The target is a DUF3016 domain-containing protein from Thalassotalea euphylliae: MKQTTSVVITALISSTLSFSSLASSSSALSPATNKVEINWTNAEHYRDLRSTTETKQATQRRFFKEMGEYLNHLSTQLPDGYKLALEVTQVDLAGRIRFVNGQQVRIVKDIDYPNMAFSYRLTAPNGQLIKAETAQVKGKRFLLGAQHQPHKLKPFAYEKKMIEAWFDKHIVPQI

The starting nanobody, numbered sequentially rather than by an antibody scheme: EVQLVESGGGVVQPGGSLRLSCVASRITVSSINTAWYRQTPGNQRDWLATIHTDGRTNYADSVKGRFTVSRDNAKNTVYLQMNSLRPEDTALYYCRDATNGYWGQGTLVTVSS

Computed backbone of the complex, before any changes:
Amino acid sequence: MKQTTSVVITALISSTLSFSSLASSSSALSPATNKVEINWTNAEHYRDLRSTTETKQATQRRFFKEMGEYLNHLSTQLPDGYKLALEVTQVDLAGRIRFVNGQQVRIVKDIDYPNMAFSYRLTAPNGQLIKAETAQVKGKRFLLGAQHQPHKLKPFAYEKKMIEAWFDKHIVPQI
Amino acid sequence: EVQLVESGGGVVQPGGSLRLSCVASRITVSSINTAWYRQTPGNQRDWLATIHTDGRTNYADSVKGRFTVSRDNAKNTVYLQMNSLRPEDTALYYCRDATNGYWGQGTLVTVSS
């Protein structure tokens, strides 16, 4: 049986070409490197990716842009020819939205750690697969050691710290 | 608790050299991945170099060939040798224990004529 493969592949192109990761990834806009690709899968079902000051979709767009840029920034550590691809299936921001004085406010307590679920692939310059795993990353210690964290006051600082810790632990030793 | 103390920063002319030191306490530098970063005002910290526990090193493209990271286990110290310095190398330089997530407090490098 032949795969018609319409998977759809091809030239027709944009219509059934569902390399949608290219269309949905904010990281594709970073001019720094093309070493990282991120596919945000089923984002409407992420457990907690919203804010109290804008629509859910606007928060998602900002998060994808910020995290994509941050992962591209981390990717400067990858030697030439290495590629890192992520498929993100779950996002849960640090903190919890609660009512305070009749208004919704995001409150960040140490028990409200950020977490993400994704699969990833790291490939060498020759295209050989170095590592591919499914990860459930939990920033349980995200408030400990409140030292000079350059992203503490910036958008999504806790999530960026969490992904940096994952990168340091699981990617850096492989390169 | 782990402490990392950077030193060796200062003012130098373009084309000059500096050697930064990162002295660790309460942890052995040969047991951790140690990295150097730098930061300019209003920007995030940029990674520069890593020396791994096994001695492998990696460098950012912006400093490759000009900067060298090294380790002296007897002194529990990691160094960053910076040569051919340029005005754009002006920044606050940080040493990081990348294994455990600790940062030093930074040492300022100014490259100015």

The site is largely helical. From the nanobody's framework, Gln44 rests against target His73, Arg45 makes a backbone hydrogen bond with that histidine, and Trp47 lies on target Thr76 and Gln77. In CDR2, His52 sits against target Val172, and Arg56 hydrogen-bonds to the backbone of Pro173 and Ile175. Arg96 in CDR3 forms salt bridges with target Glu164 and Asp168. All structures and binding outcomes here come from computation, with nothing measured.

Each step modifies the parent sequence, meaning the best design so far. Changed residues are always the nanobody's, and the residues they touch are the target's.

The first step puts tyrosine in place of both Thr50 and Arg56, and aspartate in place of both Asn58 and Ala98. Arg56 holds its backbone hydrogen bonds, while Thr50, Asn58 and Ala98 only graze Gln77, Ile175 and Asp168, respectively. The variant is predicted to bind much worse, and the model cannot place it reliably. Losing the arginine or putting an acid beside Asp168 could each be responsible.

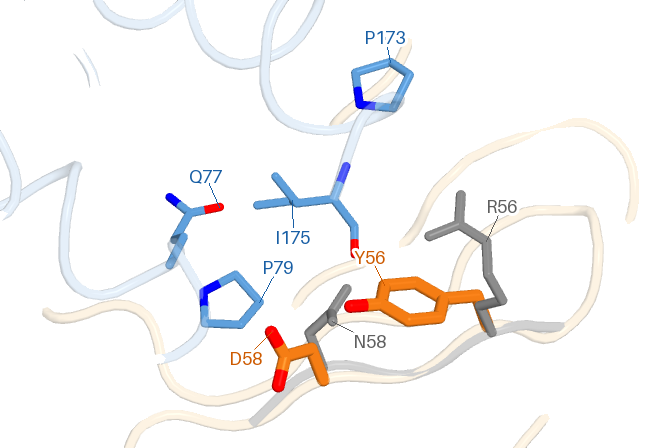
Tyrosine at 56 and aspartate at 58, overlaid on the parent's pose near target Gln77, Pro173 and Ile175, with old side chains gray, new ones orange and target residues blue. Here and below, any dashes link polar atoms that lie close in one sampled model; a bond that most other predictions lack is treated as absent in the text.

Next comes isoleucine in place of Gly101, a CDR3 residue with no lasting target contact. This is expected to hurt badly, and no dependable pose emerges. A branched side chain restricts the backbone far more than glycine does, but the contacts offer no explanation.

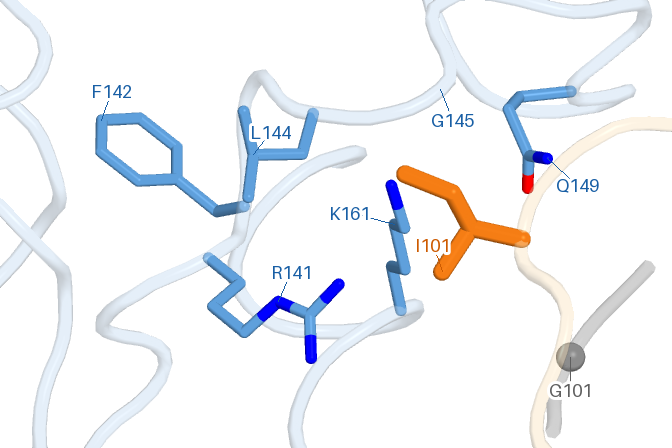
Isoleucine at 101, overlaid on the parent's pose near target Phe142, Leu144 and Gly145.

The third step tries proline in place of Arg56, the residue bonded to Pro173 and Ile175. The modelled interface deteriorates sharply, leaving the placement uncertain. Proline cannot donate hydrogen bonds and also constrains the loop, so either effect may contribute.

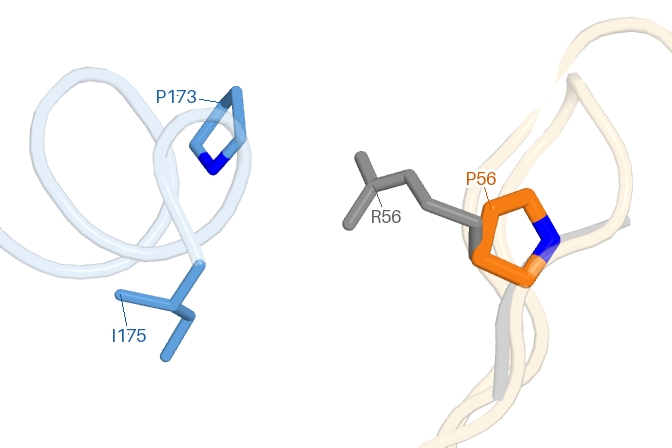
Proline at 56, overlaid on the parent's pose beside target Pro173 and Ile175.

Glycine in place of Asp54 alters a CDR2 position that makes no consistent contact with the target. By the model, this variant is far less likely to bind, and it has no convincing pose. No lost contact accounts for that, though the aspartate may help shape the loop.

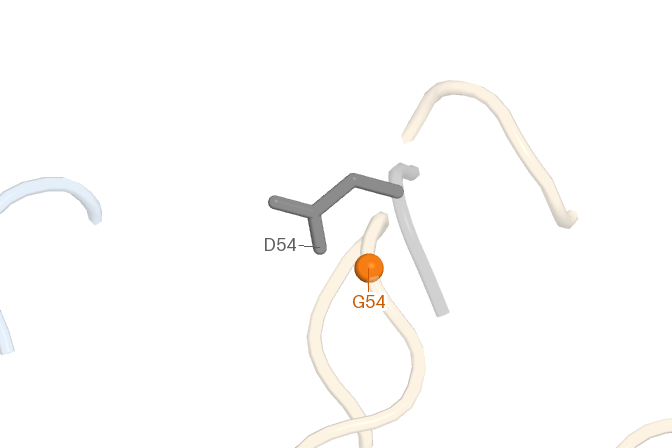
Glycine in place of Asp54, with no target residue near enough to draw.

Step five combines glutamine in place of Arg56, threonine in place of Asn58, lysine in place of Arg96 and phenylalanine in place of Tyr102. The arginines supply the backbone hydrogen bonds and salt bridges, Asn58 brushes Ile175, and Tyr102 has no regular partner. Predicted binding is much worse, with no settled pose. Lysine keeps the charge but lacks arginine's broad hydrogen-bonding head, which is one possible cause among several. The starting design remains the parent sequence.

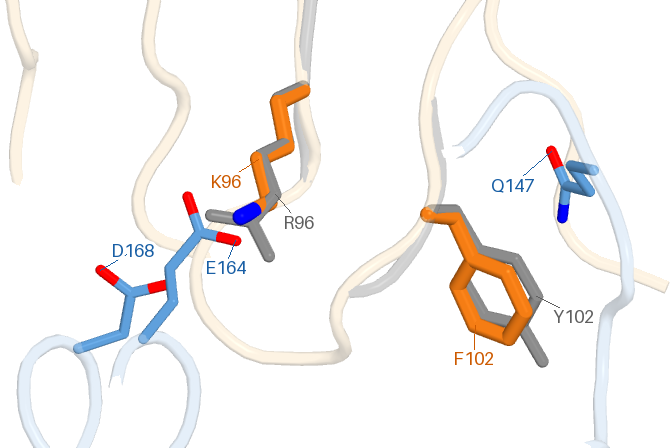
Lysine at 96 and phenylalanine at 102, overlaid on the parent's pose near target Gln147, Glu164 and Asp168.

Now take leucine in place of Ala98, which only just reaches Asp168 from CDR3. The variant is predicted to bind better and becomes the parent sequence. Leu98 packs against Asp168, so the larger nonpolar side chain probably fills space that alanine leaves open.

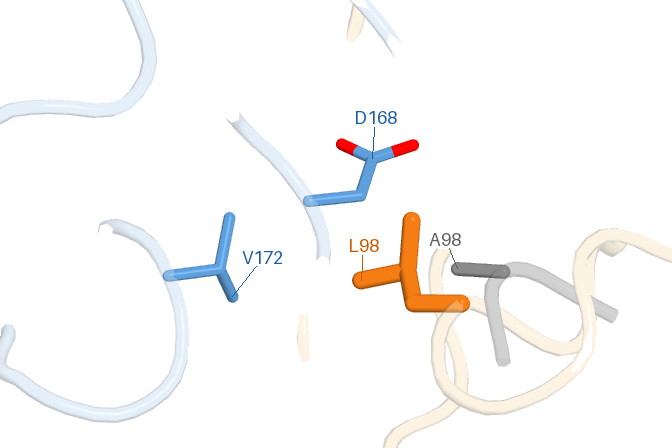
Leucine in place of Ala98, beside target Asp168 and Val172.

Valine in place of Leu98 then shortens the side chain resting on Asp168. The modelled interface improves, and valine is carried forward. It touches the same aspartate, so the contacts do not explain the gain. Its compact shape may simply fit more comfortably.

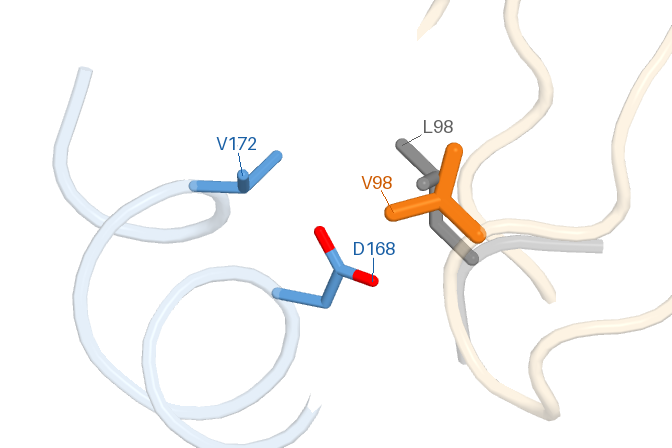
Valine in place of Leu98, beside target Asp168 and Val172.

Step eight brings histidine in place of Asn33 in CDR1, leucine in place of Thr57, isoleucine in place of Gly101 and tryptophan in place of Tyr102. Asn33 skims Val172 and Pro173, and the other three have no stable contact. The combination is expected to help, and all four changes enter the parent sequence.

The nanobody shifts on the target. His33 now lies against Pro173, Ile101 against Leu144 and Trp102 against Gly145, while Leu57 still has no steady partner. Arg96 gives up its salt bridge to Glu164 but keeps Asp168, and Val98 trades Asp168 for Val172. The added nonpolar packing plausibly outweighs the losses, although no single change can take the credit. Notice that isoleucine at 101 is predicted to be very harmful alone in step two, so its effect seems to depend on its surroundings.

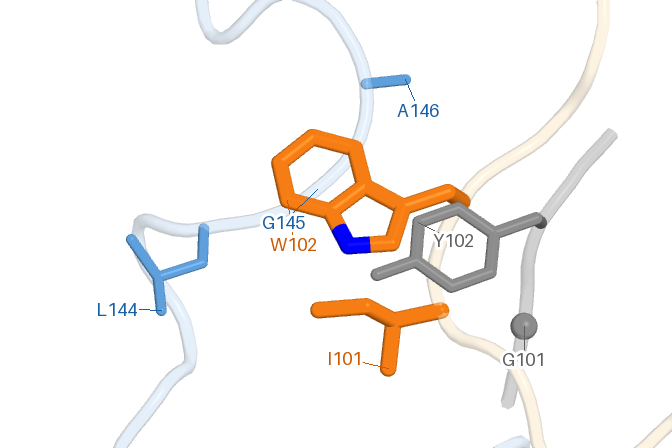
Tryptophan at 102 and isoleucine at 101, with target Leu144, Gly145 and Ala146.

The following step tests phenylalanine in place of His52, which leans on Val172. This is expected to hurt greatly, and the model finds no trustworthy pose. A greasier ring might seem suited to a valine, but histidine's particular size or polarity may matter here.

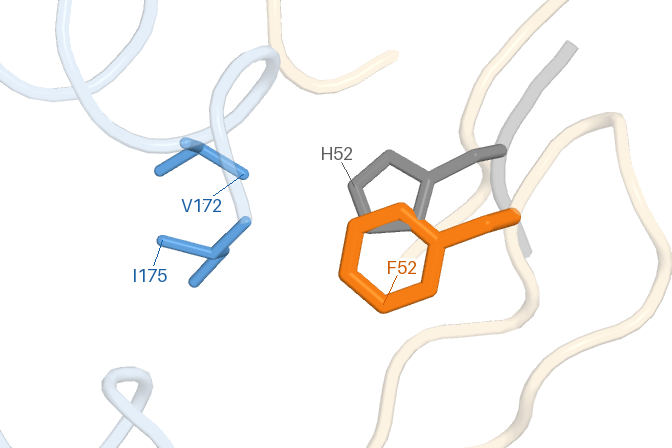
Phenylalanine in place of His52, near target Val172 and Ile175.

Step ten uses isoleucine in place of both His52 and Arg56, lysine in place of Val98 and alanine in place of Trp102. His52 and Val98 share Val172, Arg56 bonds to the target backbone, and Trp102 covers Gly145. The model rates binding as far less likely and gives no clear placement. With four contacting residues replaced, the blame cannot be divided.

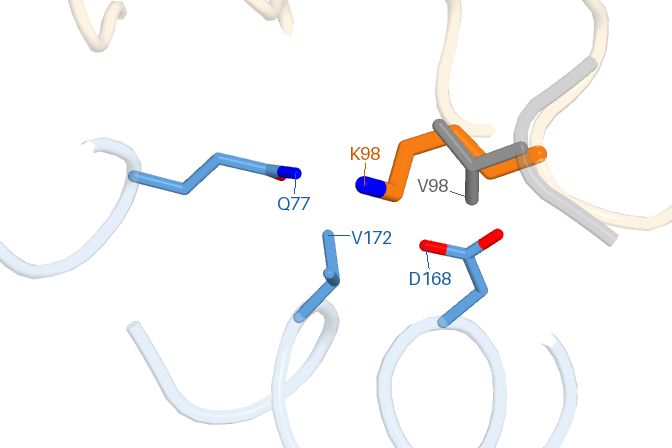
Lysine at 98, overlaid on the parent's pose near target Gln77, Asp168 and Val172.

Leucine in place of Val98 revisits that position, where the side chain now rests on Val172. The modelled interface deteriorates markedly. Leucine still packs against Val172, so no missing contact explains it. Valine comes out ahead of leucine in both backgrounds, which suggests limited room.

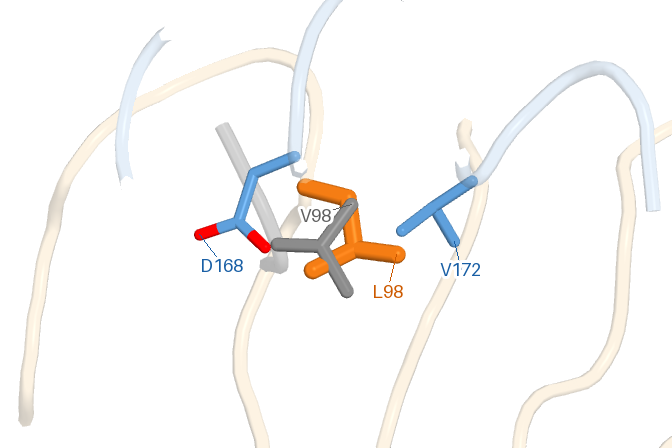
Leucine in place of Val98, beside target Asp168 and Val172.

Step twelve has aspartate in place of both Asn58 and Arg96, isoleucine in place of Val98 and valine in place of Ile101. The outgoing residues, in order, graze Pro79 and Ile175, pair with Asp168, touch Val172 and touch Leu144. The result is predicted to bind much worse and lacks a reliable pose. Reversing the charge opposite Asp168 is the obvious suspect, but it is not tested alone.

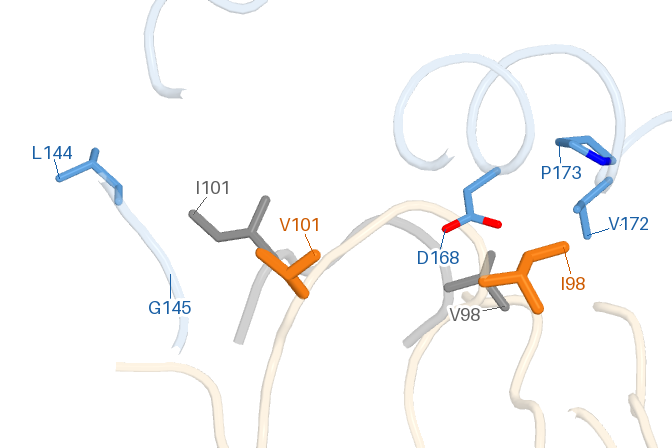
Valine at 101 and isoleucine at 98, overlaid on the parent's pose near target Leu144, Gly145, Asp168 and Val172.

Another set places isoleucine at Thr50, asparagine at Arg56, proline at Asn58 and valine at Ile101. Thr50 and Asn58 make only glancing contacts, whereas Arg56 has its hydrogen bonds and Ile101 meets Leu144. By the model, binding becomes much less likely, with the pose unresolved. Asparagine may be too short to do the arginine's job, and proline could also distort CDR2.

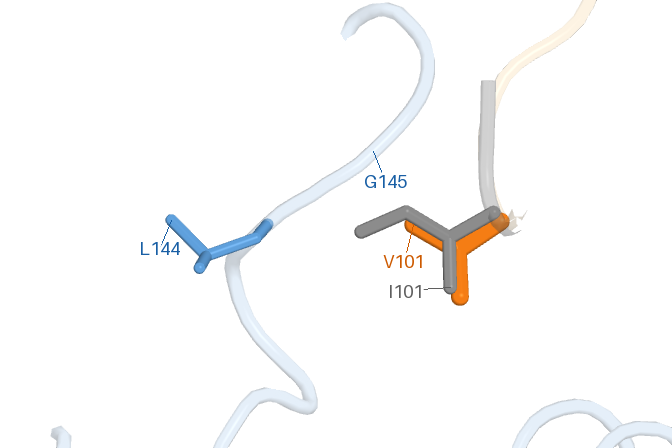
Valine at 101, overlaid on the parent's pose beside target Leu144 and Gly145.

Alanine in place of Arg96 removes the side chain paired with Asp168. Predicted binding falls steeply, and no firm pose remains. Since this change stands alone, it is good evidence that the arginine matters, probably through its salt bridge.

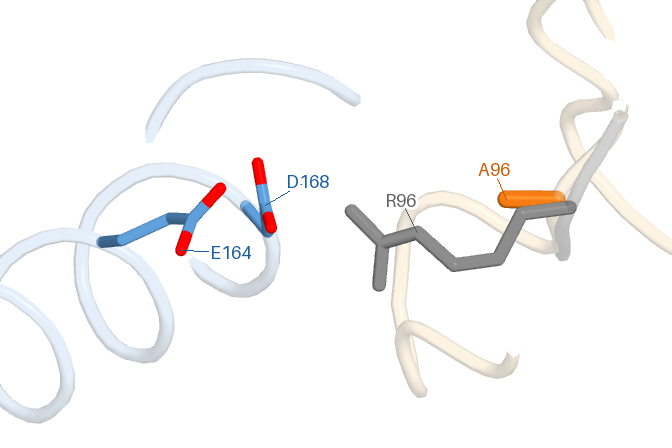
Alanine at 96, overlaid on the parent's pose near target Glu164 and Asp168.

Step fifteen puts asparagine in place of both His33 and His52, arginine in place of Val98 and tyrosine in place of Trp102. The old side chains lie on Pro173, Val172 (from both 52 and 98) and Gly145. These changes are expected to hurt severely, and the model cannot settle on a placement. Disturbing so much packing at once is a likely reason.

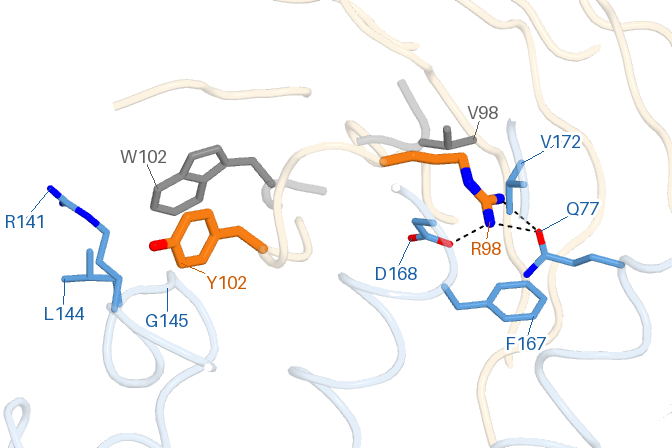
Arginine at 98 and tyrosine at 102, with target residues including Leu144, Gly145, Asp168 and Val172.

The best design overall is the one from step eight: EVQLVESGGGVVQPGGSLRLSCVASRITVSSIHTAWYRQTPGNQRDWLATIHTDGRLNYADSVKGRFTVSRDNAKNTVYLQMNSLRPEDTALYYCRDVTNIWWGQGTLVTVSS

It carries His33, Leu57, Val98, Ile101 and Trp102. It is predicted to bind much better than the start, though its modelled interface is only moderately confident.

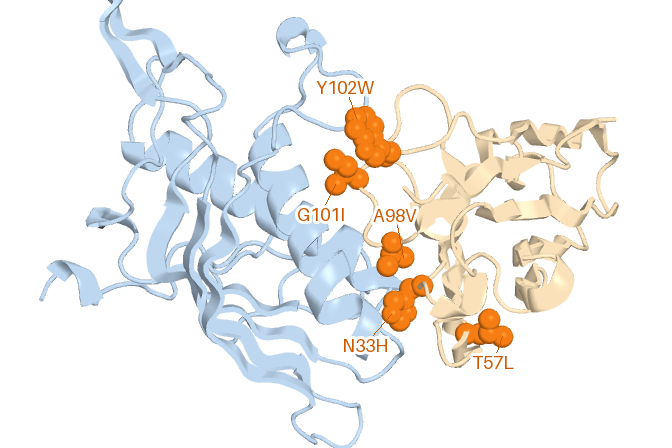
The final complex, with the target pale blue, the nanobody pale orange and side chains that differ from the start as orange spheres.

For this target, the predictions favor arginine at nanobody position 96 facing target Asp168, and arginine at 56 reaching the backbone of Pro173 and Ile175. Target Val172 is best served by histidine at 52 and a compact valine at 98. The rings of His33 and Trp102 and the nonpolar Ile101 cover target Pro173, Gly145 and Leu144, respectively, but are supported only as a group with Leu57. Framework Gln44, Arg45 and Trp47 hold the helix bearing target His73, Thr76 and Gln77, although they are never varied. Nor is nanobody Asp61, which sits near the like-charged target Asp80.

The predictions argue against replacing either Arg56 or Arg96, putting phenylalanine at 52, going larger than valine at 98, or adding isoleucine at 101 on its own. They also favor keeping Asp54, even though it makes no steady contact with the target.